User: The target is the bacterial flagellar protein FliJ: MLFIQLKDSKEIQKSLISDREVNIRYIEKVIRVYEAIDQFYSRYSCPTKRDIDLAEINRKMIREWKSNLDVARKRLAQAEREYNNKYGESRGGFDGNLAIKWSEEQ

The starting design is a 93-residue minibinder: DDDDDDDDDDESVDDLIDALRAAFEELDSDDDDDDGFDKKARAAADALDIVEEALPRFAAAAPRIPDRDRPKLLRLFERIQRKLRKRPEVFAQ

The two are predicted to dock like this:
């Protein structure tokens, strides 16, 4: 039970950071796929109306996924800051639960 | 040296379409895994690696793709776009 409490907090924070890094890599891949499709559409020399509509949807998706990437990067930065605050320094303004746990381990 | 380009040329448009279709089928089959978000995200990333590897070859070949093959490619791109759009919970969170 005690190891679960300490390990869970640190492991949860590590897992959160890892999950956010994986998510960022995935979002970057999605964006590259949409951008490659956009390159193909922009080389099309006689697009039908359907081709134009699909290219427009594709451009919209690129914008949305770039926004998702920005959000994901901010969430990773936040998770990294929280990890450093909890495990890099033991300050009196910290969550006392975690600070107490670390003091007990030492 | 041209053998690498000849290999891409030997990968005809049909071969490239087949590779993209296989990657889409891998991506599509991940919908059925209702357990383990990490497994689902990892399988989708693997399928996207296949798509990501194939798409630059299509972009490089785009000026030389015959008009008759363009509808095949556009349908496949449309399927990929719809699949990725359907999975915002995998991507946004």
């Amino acid at each position: 039970m005690l190891f679960i409490q300490l390990k869970d907090s640190k492991e949860i924070q590590k897992s959160l950071i890892s999950d956010r890094e994986v998510n960022i890599r995935y979002i970057e891949k999605v964006i590259r796929v949409y951008e490659a499709i956009d390159q193909f559409y922009s080389r099309y020399s006689c697009p039908t109306k359907r081709d134009i509509d699909l290219a427009e949807i594709n451009r919209k998706m690129i914008r949305e996924w770039k926004s998702n990437l920005d959000v994901a990067r901010k969430r990773l930065a936040q998770a990294e800051r929280e990890y450093n605050n909890k495990y890099g320094e033991s300050r009196g303004g910290f969550d006392g639960n975690l600070a107490i746990k670390w003091s007990e381990e030492q | 040296d041209d053998d690498d380009d000849d290999d891409d040329d030997d990968e005809s448009v049909d071969d490239l379409i087949d590779a993209l279709r296989a990657a889409f089928e891998e991506l599509d089959s991940d919908d059925d895994d209702d357990d383990g978000f990490d497994k689902k995200a990892r399988a989708a990333a693997d399928a996207l690696d296949i798509v990501e590897e194939a798409l630059p070859r299509f972009a490089a070949a785009a000026p030389r793709i015959p008009d008759r093959d363009r509808p095949k490619l556009l349908r496949l791109f449309e399927r990929i776009q719809r699949k990725l759009r359907k999975r915002p919970e995998v991507f946004a969170q």

Where is the site?

Expert: It lies between target D19 and N68, along helices and a short connecting loop, and mixes nonpolar, aromatic and charged side chains. Every structure and binding effect described here is computed, not measured. The starting binder cannot be placed on the target with confidence, so its residues have no reliable contacts.

User: The first candidate is L48V/F58W, both in the binder's second helix. What happens?

Expert: Predicted affinity is essentially unchanged. Shrinking one nonpolar side chain and enlarging another leaves the binder's position uncertain, and the starting design remains the running best.

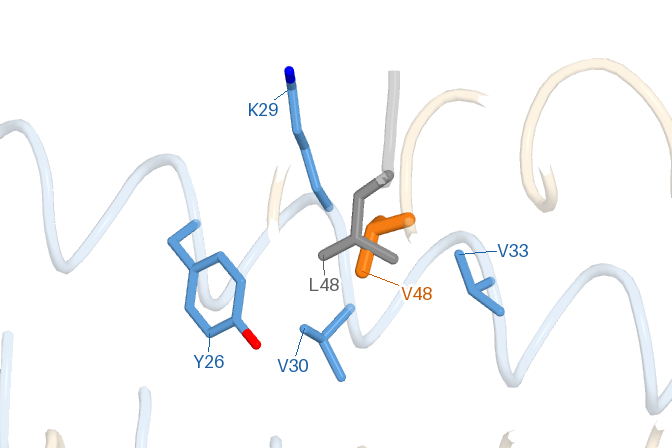
Binder L48V near target Y26, K29, V30 and V33, with the old side chain gray, the new one orange and target residues blue. Only one of the repeated predictions is pictured each time, with dashes for its possible hydrogen bonds; the description keeps to bonds found in a majority of the models.

User: What about A59G/A62E, in the same helix?

Expert: This candidate is predicted to bind more weakly, and it is dropped. No reliable pose emerges. Glycine in place of alanine may loosen the helix, but the two mutations cannot be judged separately.

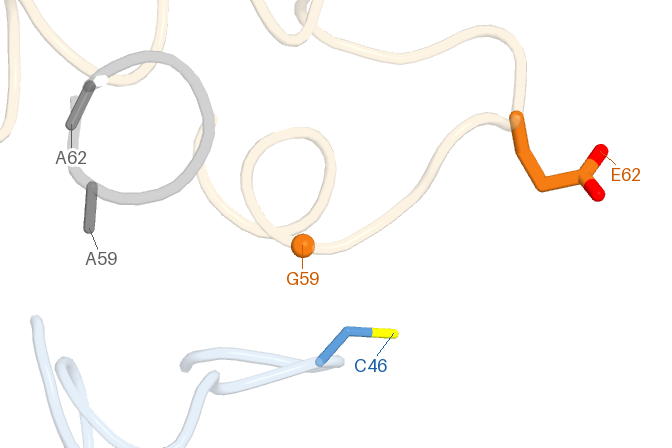
A62E and A59G with target C46, the old binder overlaid on the new pose.

User: And A45N/V51P/I80V/V90K, spread over the second helix, the third helix and the final loop?

Expert: The set is expected to hurt binding and is not kept. The placement stays uncertain. Proline at 51 is a plausible cause, since it lacks the backbone NH that a helix needs for hydrogen bonding.

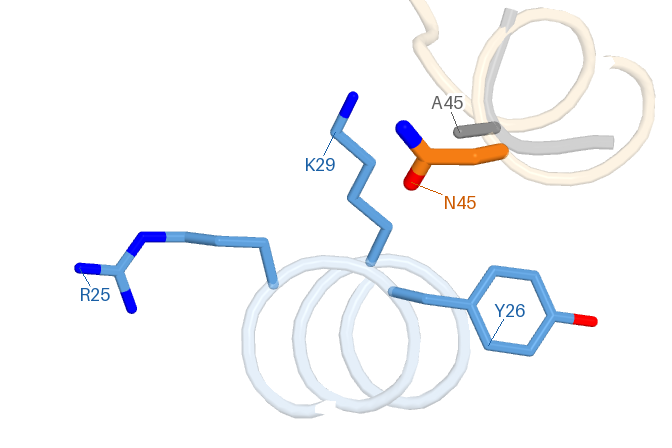
A45N near target R25, Y26 and K29.

User: What does L74P do in the third helix?

Expert: It is predicted to leave binding about the same, and is not carried forward. Neither version docks convincingly, so this says little about whether a bound helix would tolerate proline.

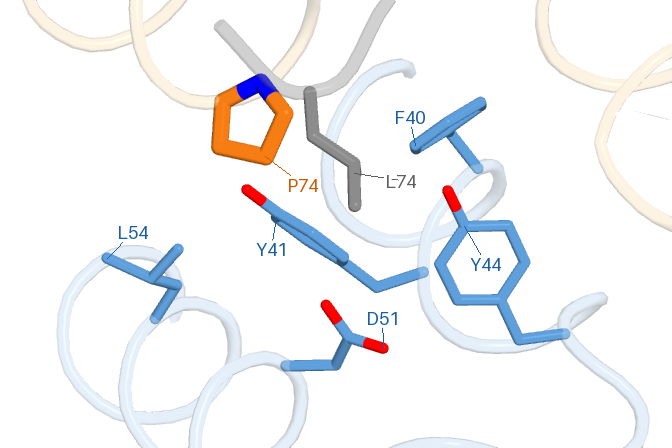
L74P near target F40, Y41, Y44, D51 and L54.

User: How does L55F/F58Y/L73S/Q81W fare, across the second and third helices?

Expert: Predicted affinity is lower, so the starting design stays. The added aromatic bulk yields no dependable pose, and there are no contacts to explain the decline.

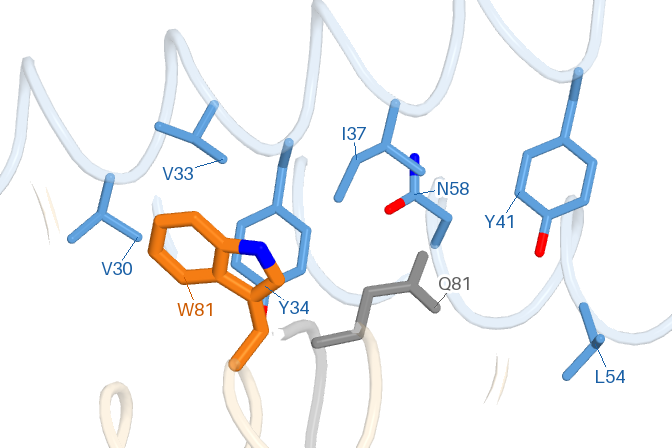
Q81W near target V30, V33, Y34, I37, Y41, L54 and N58.

User: D49E/Q93Y lengthens an acid in the second helix and puts tyrosine at the binder's end. Does it matter?

Expert: It makes little difference to predicted binding. The binder still has no settled position, and neither mutation is kept.

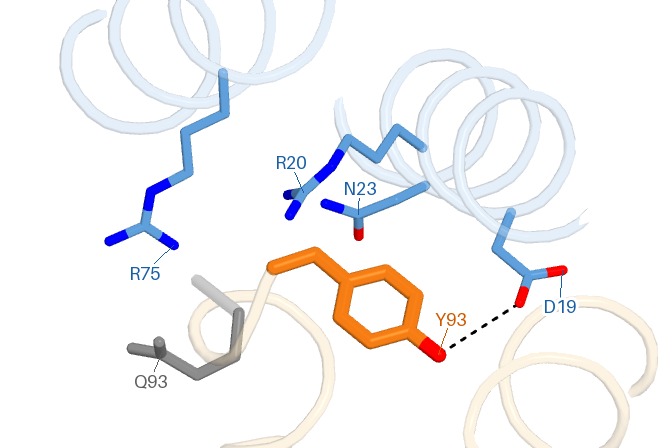
Q93Y near target D19, R20, N23 and R75.

User: Next is A44E/L55I/R70P/L73G, again in the second and third helices.

Expert: This one is predicted to bind worse and is discarded. The pose remains unresolved. Proline and glycine close together could destabilize the third helix, though no single mutation can be blamed.

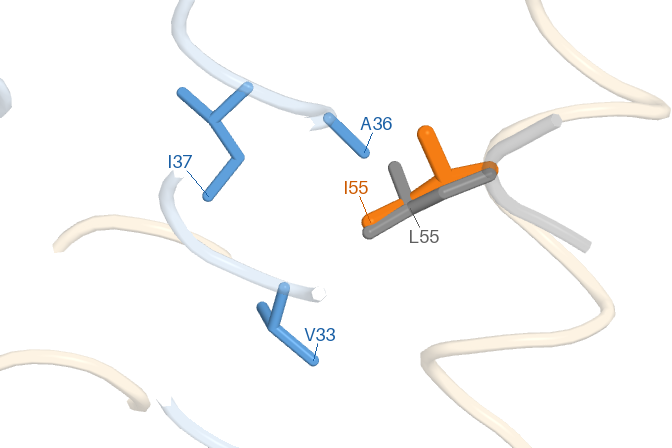
L55I near target V33, A36 and I37.

User: What about A44G/E78D/Q81A/F91L, which shrinks side chains in both helices and the final loop?

Expert: Predicted affinity hardly moves, and no trustworthy interface appears. The starting design is still the running best.

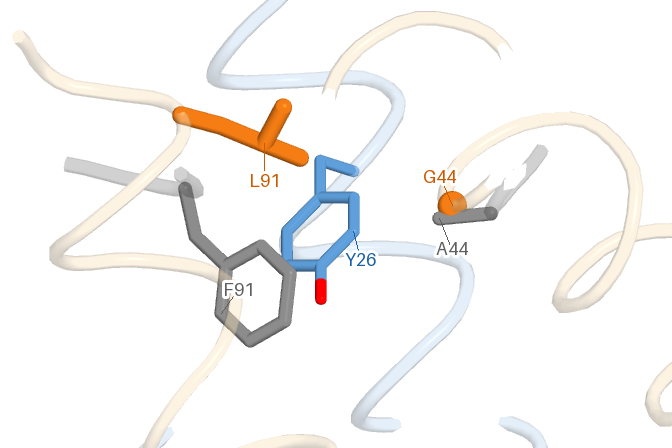
F91L and A44G with target Y26, the old binder superimposed on the new pose.

User: And E11A/A44E/A45I/R87M? Positions 11 and 87 are in loops, and 44 and 45 are in the second helix.

Expert: This candidate is predicted to bind far more tightly and becomes the running best. The binder now has a defined pose. Its E44 and I45 rest against target Y26, with I45 also reaching K29. Binder M87 lies against target Y26, I27, W65 and N68, while A11 makes no lasting contact.

The nonpolar isoleucine and methionine probably help bury the tyrosine ring and anchor the binder. No mutation is isolated, however, and A44E also appears in an earlier candidate predicted to bind worse.

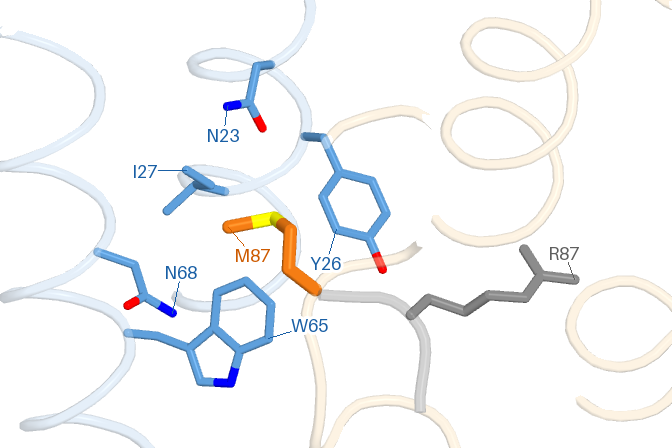
R87M with target N23, Y26, I27, W65 and N68, the old binder laid over the new pose.

User: Binder P56, in the second helix, has no consistent contact with the target. What does P56L do?

Expert: It is predicted to boost binding and joins the running best. L56 settles against target A36. Leucine probably both regularizes the helix and covers that small nonpolar side chain.

The wider interface shifts too. Binder R42 meets target V22, A59 meets target F40, and the backbone of P88 hydrogen-bonds to target Y26. Binder F37 loses target V22, L55 loses target V33, and Q81 loses a backbone hydrogen bond with target Y34.

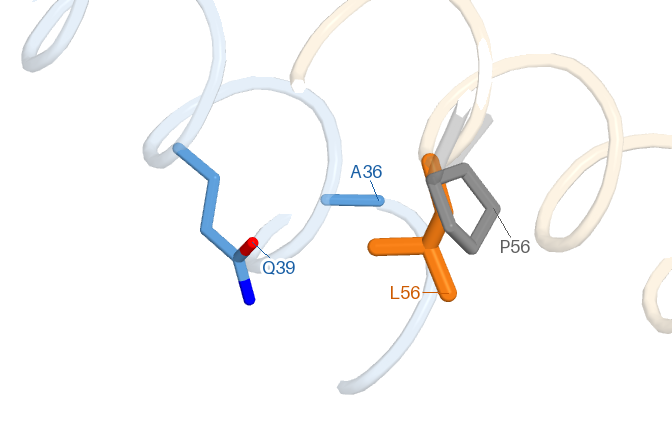
P56L near target A36 and Q39.

User: Binder R85, in the third helix, leans on target M61. What about R85K?

Expert: Predicted affinity stays about level, so arginine is retained. The lysine only grazes target Y34 and M61, while binder A62 and I65 pick up target Y44. These changes may offset each other.

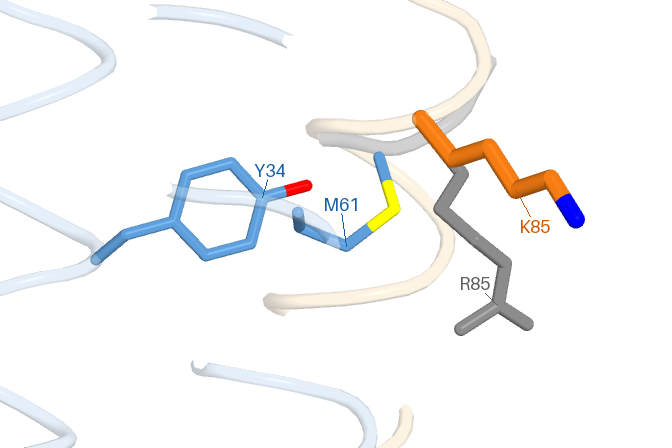
R85K near target Y34 and M61.

User: What about I45L/V51L/L74I/V90A?

Expert: In the running best, binder I45 sits against target R25 and Y26, and L74 against target Y41. Binder V51 just brushes target V33, as V90 does N23. The set is predicted to bind about as well and is not adopted.

L45 now contacts target Y26 and K29, L51 reaches V33 more fully, I74 turns to L54, and A90 still skims N23. Binder F58 and F77 gain aromatic partners, while F37, R42 and E44 lose contacts with the target's D19 to Y26 stretch. These conservative swaps seem merely to redistribute the packing.

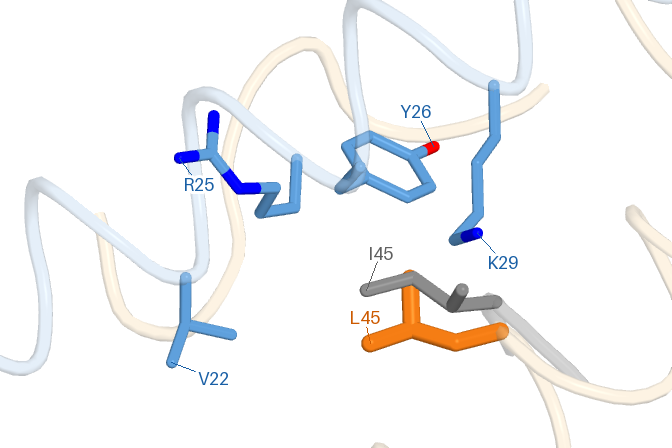
I45L near target V22, R25, Y26 and K29.

User: In the third helix, binder L74 rests on target Y41 and I80 lightly touches target I37. How does L74R/I80Y fare?

Expert: Predicted affinity is higher, making this the running best. R74 lies along target R50 and L54 and forms a salt bridge with target D51, while Y80 has no persistent target contact. Binder F58 gains target F40 and P63 gains target R43, though R42 leaves target V22.

Arginine suits this spot, with a long chain to cover the leucine and a positive tip to meet the aspartate. That is the likelier explanation, but an indirect effect of Y80 cannot be excluded.

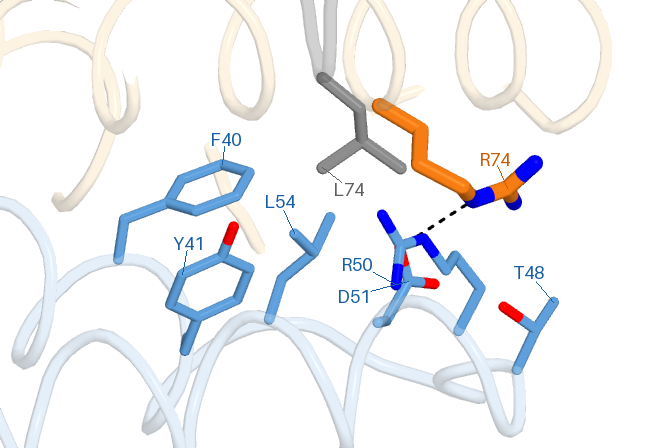
L74R near target F40, Y41, T48, R50, D51 and L54.

User: What happens with A41L/L55F/A59Q/E89M?

Expert: Binder A41 grazes target V22, and L55 lies against target A36 and I37. A59 nestles by target Q39 and F40, with a backbone hydrogen bond to R43. In the final loop, E89 skims target N23, Y26, I27, W65 and N68. Together the mutations are predicted to diminish binding sharply, and they are dropped.

L41 contacts target V22 and Y26, and F55 adds target F40. M89 lies against target E64, W65 and N68, with a backbone hydrogen bond to N68. But Q59 has only a hydrogen bond to target Q39, and binder F37, L56 and A62 lose target D19, A36 and F40, respectively. The larger side chains may prop the second helix away from the target.

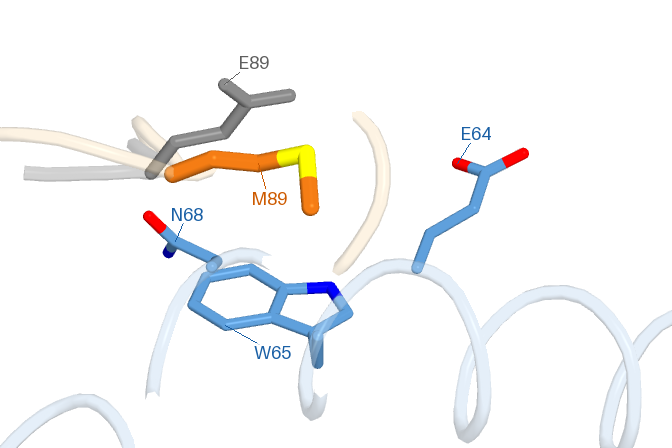
E89M near target E64, W65 and N68.

User: And A59T/P88G? Binder A59 has those same contacts, and the backbone of loop residue P88 hydrogen-bonds to target Y26.

Expert: The pair is predicted to bind much more weakly and is not kept. The binder can no longer be placed reliably. Branched threonine may fit poorly beside target F40, or glycine may make the loop too flexible, and either could be responsible.

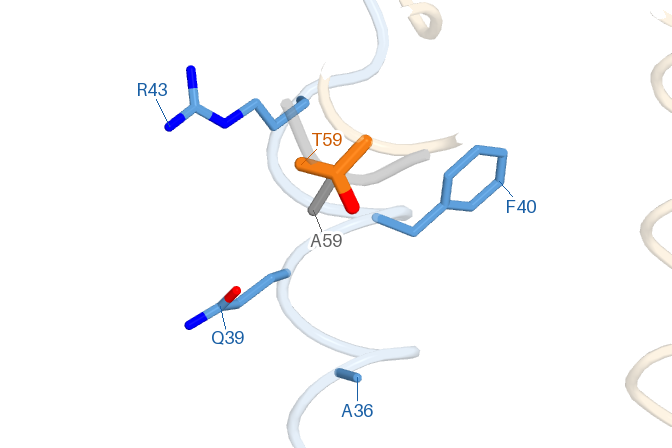
A59T near target A36, Q39, F40 and R43.

User: Binder D38, in the second helix, sits near another negative charge, target D19. What does D38T do?

Expert: It is expected to hurt binding badly, so aspartate stays. T38 hydrogen-bonds to target D19 and contacts V22, and binder F77 gains target Y41. These local gains do not explain the result. Farther off, binder P63 loses target R43, and Q81 loses both target I37 and its hydrogen bond to Y41, suggesting a shift in how the binder sits.

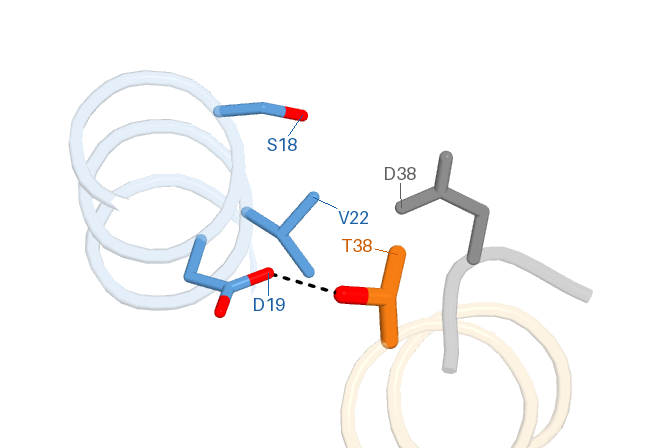
D38T near target S18, D19 and V22.

User: Binder E78, in the third helix, forms a salt bridge with target R50 and touches L54. What about E78L?

Expert: Predicted affinity is far lower, and glutamate is retained. Leucine keeps the contact with target L54 but cannot pair with R50. Binder L48 gains target V30 and F77 gains target Y41, while P63 and Q81 lose the same contacts as with D38T. The missing salt bridge is the likely cause, since it may help hold this helix in place.

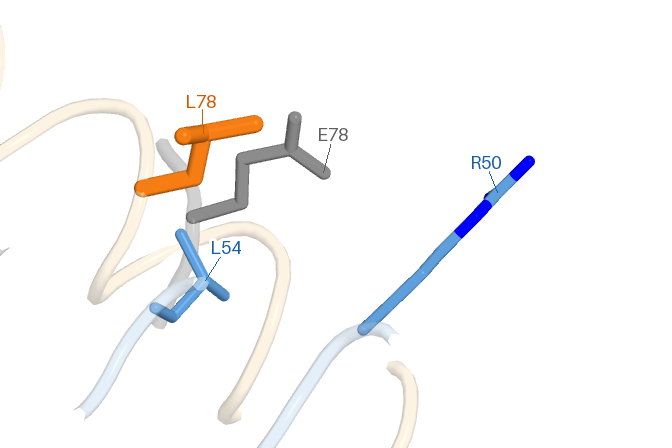
E78L near target R50 and L54.

User: How about E44K/A59L? Binder E44 rests on target Y26, and A59 is by target Q39, F40 and R43.

Expert: This candidate is predicted to bind worse, leaving the running best unchanged. K44 still touches target Y26. L59 keeps the alanine's contacts and also presses against target R43, and binder L55 and F77 gain target F40 and Y41. However, binder L56 loses target A36, and A62 loses target F40 and R43. Leucine may crowd its neighbors off the target, though the charge reversal at 44 could also contribute.

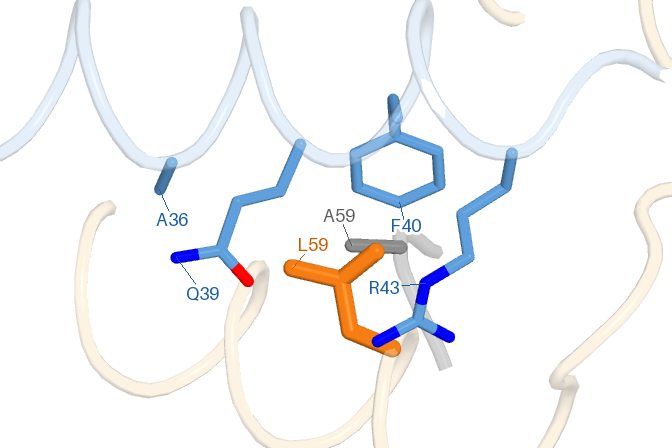
A59L near target A36, Q39, F40 and R43.

User: Which design is best overall?

Expert: The one carrying E11A/A44E/A45I/P56L/L74R/I80Y/R87M. It has a confidently modelled interface and is predicted to bind far better than the start.

Its sequence is: DDDDDDDDDDASVDDLIDALRAAFEELDSDDDDDDGFDKKARAEIDALDIVEEALLRFAAAAPRIPDRDRPKLRRLFERYQRKLRKMPEVFAQ

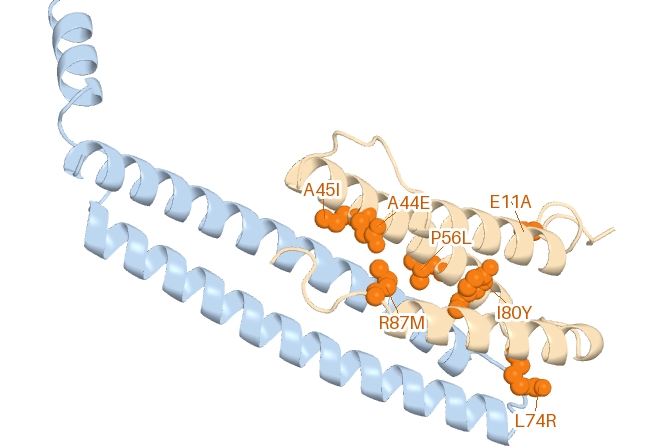
The whole final complex, with the target pale blue, the binder pale orange and the side chains that differ from the start as orange spheres.

User: So what does this target want from a binder?

Expert: The predictions favor nonpolar cover along the target's helix, with charge pairs at the edges. Around target Y26, they favor aliphatic side chains at binder 45 and 48 and methionine at 87, alongside P88 and F91. Binder V51, L55, L56 and L84 cover target V33 to I37, and leucine over proline at 56 is the one gain shown in isolation. Target F40 is surrounded by binder F58, I65 and F77, plus small alanines at 59 and 62.

Among polar contacts, they favor glutamate at binder 78 for target R50 and probably arginine at 74 for target D51. Binder D49 also pairs with target K29, R70 hydrogen-bonds to target S45, and Q81 to target Y41.

The predictions argue against making 78 nonpolar, and against threonine at 38 despite the apparent charge clash it relieves. Replacing A59 also looks risky: every candidate that does so is predicted to bind worse, although each carries other mutations. Bulk that adds local contacts while displacing neighboring ones is best avoided.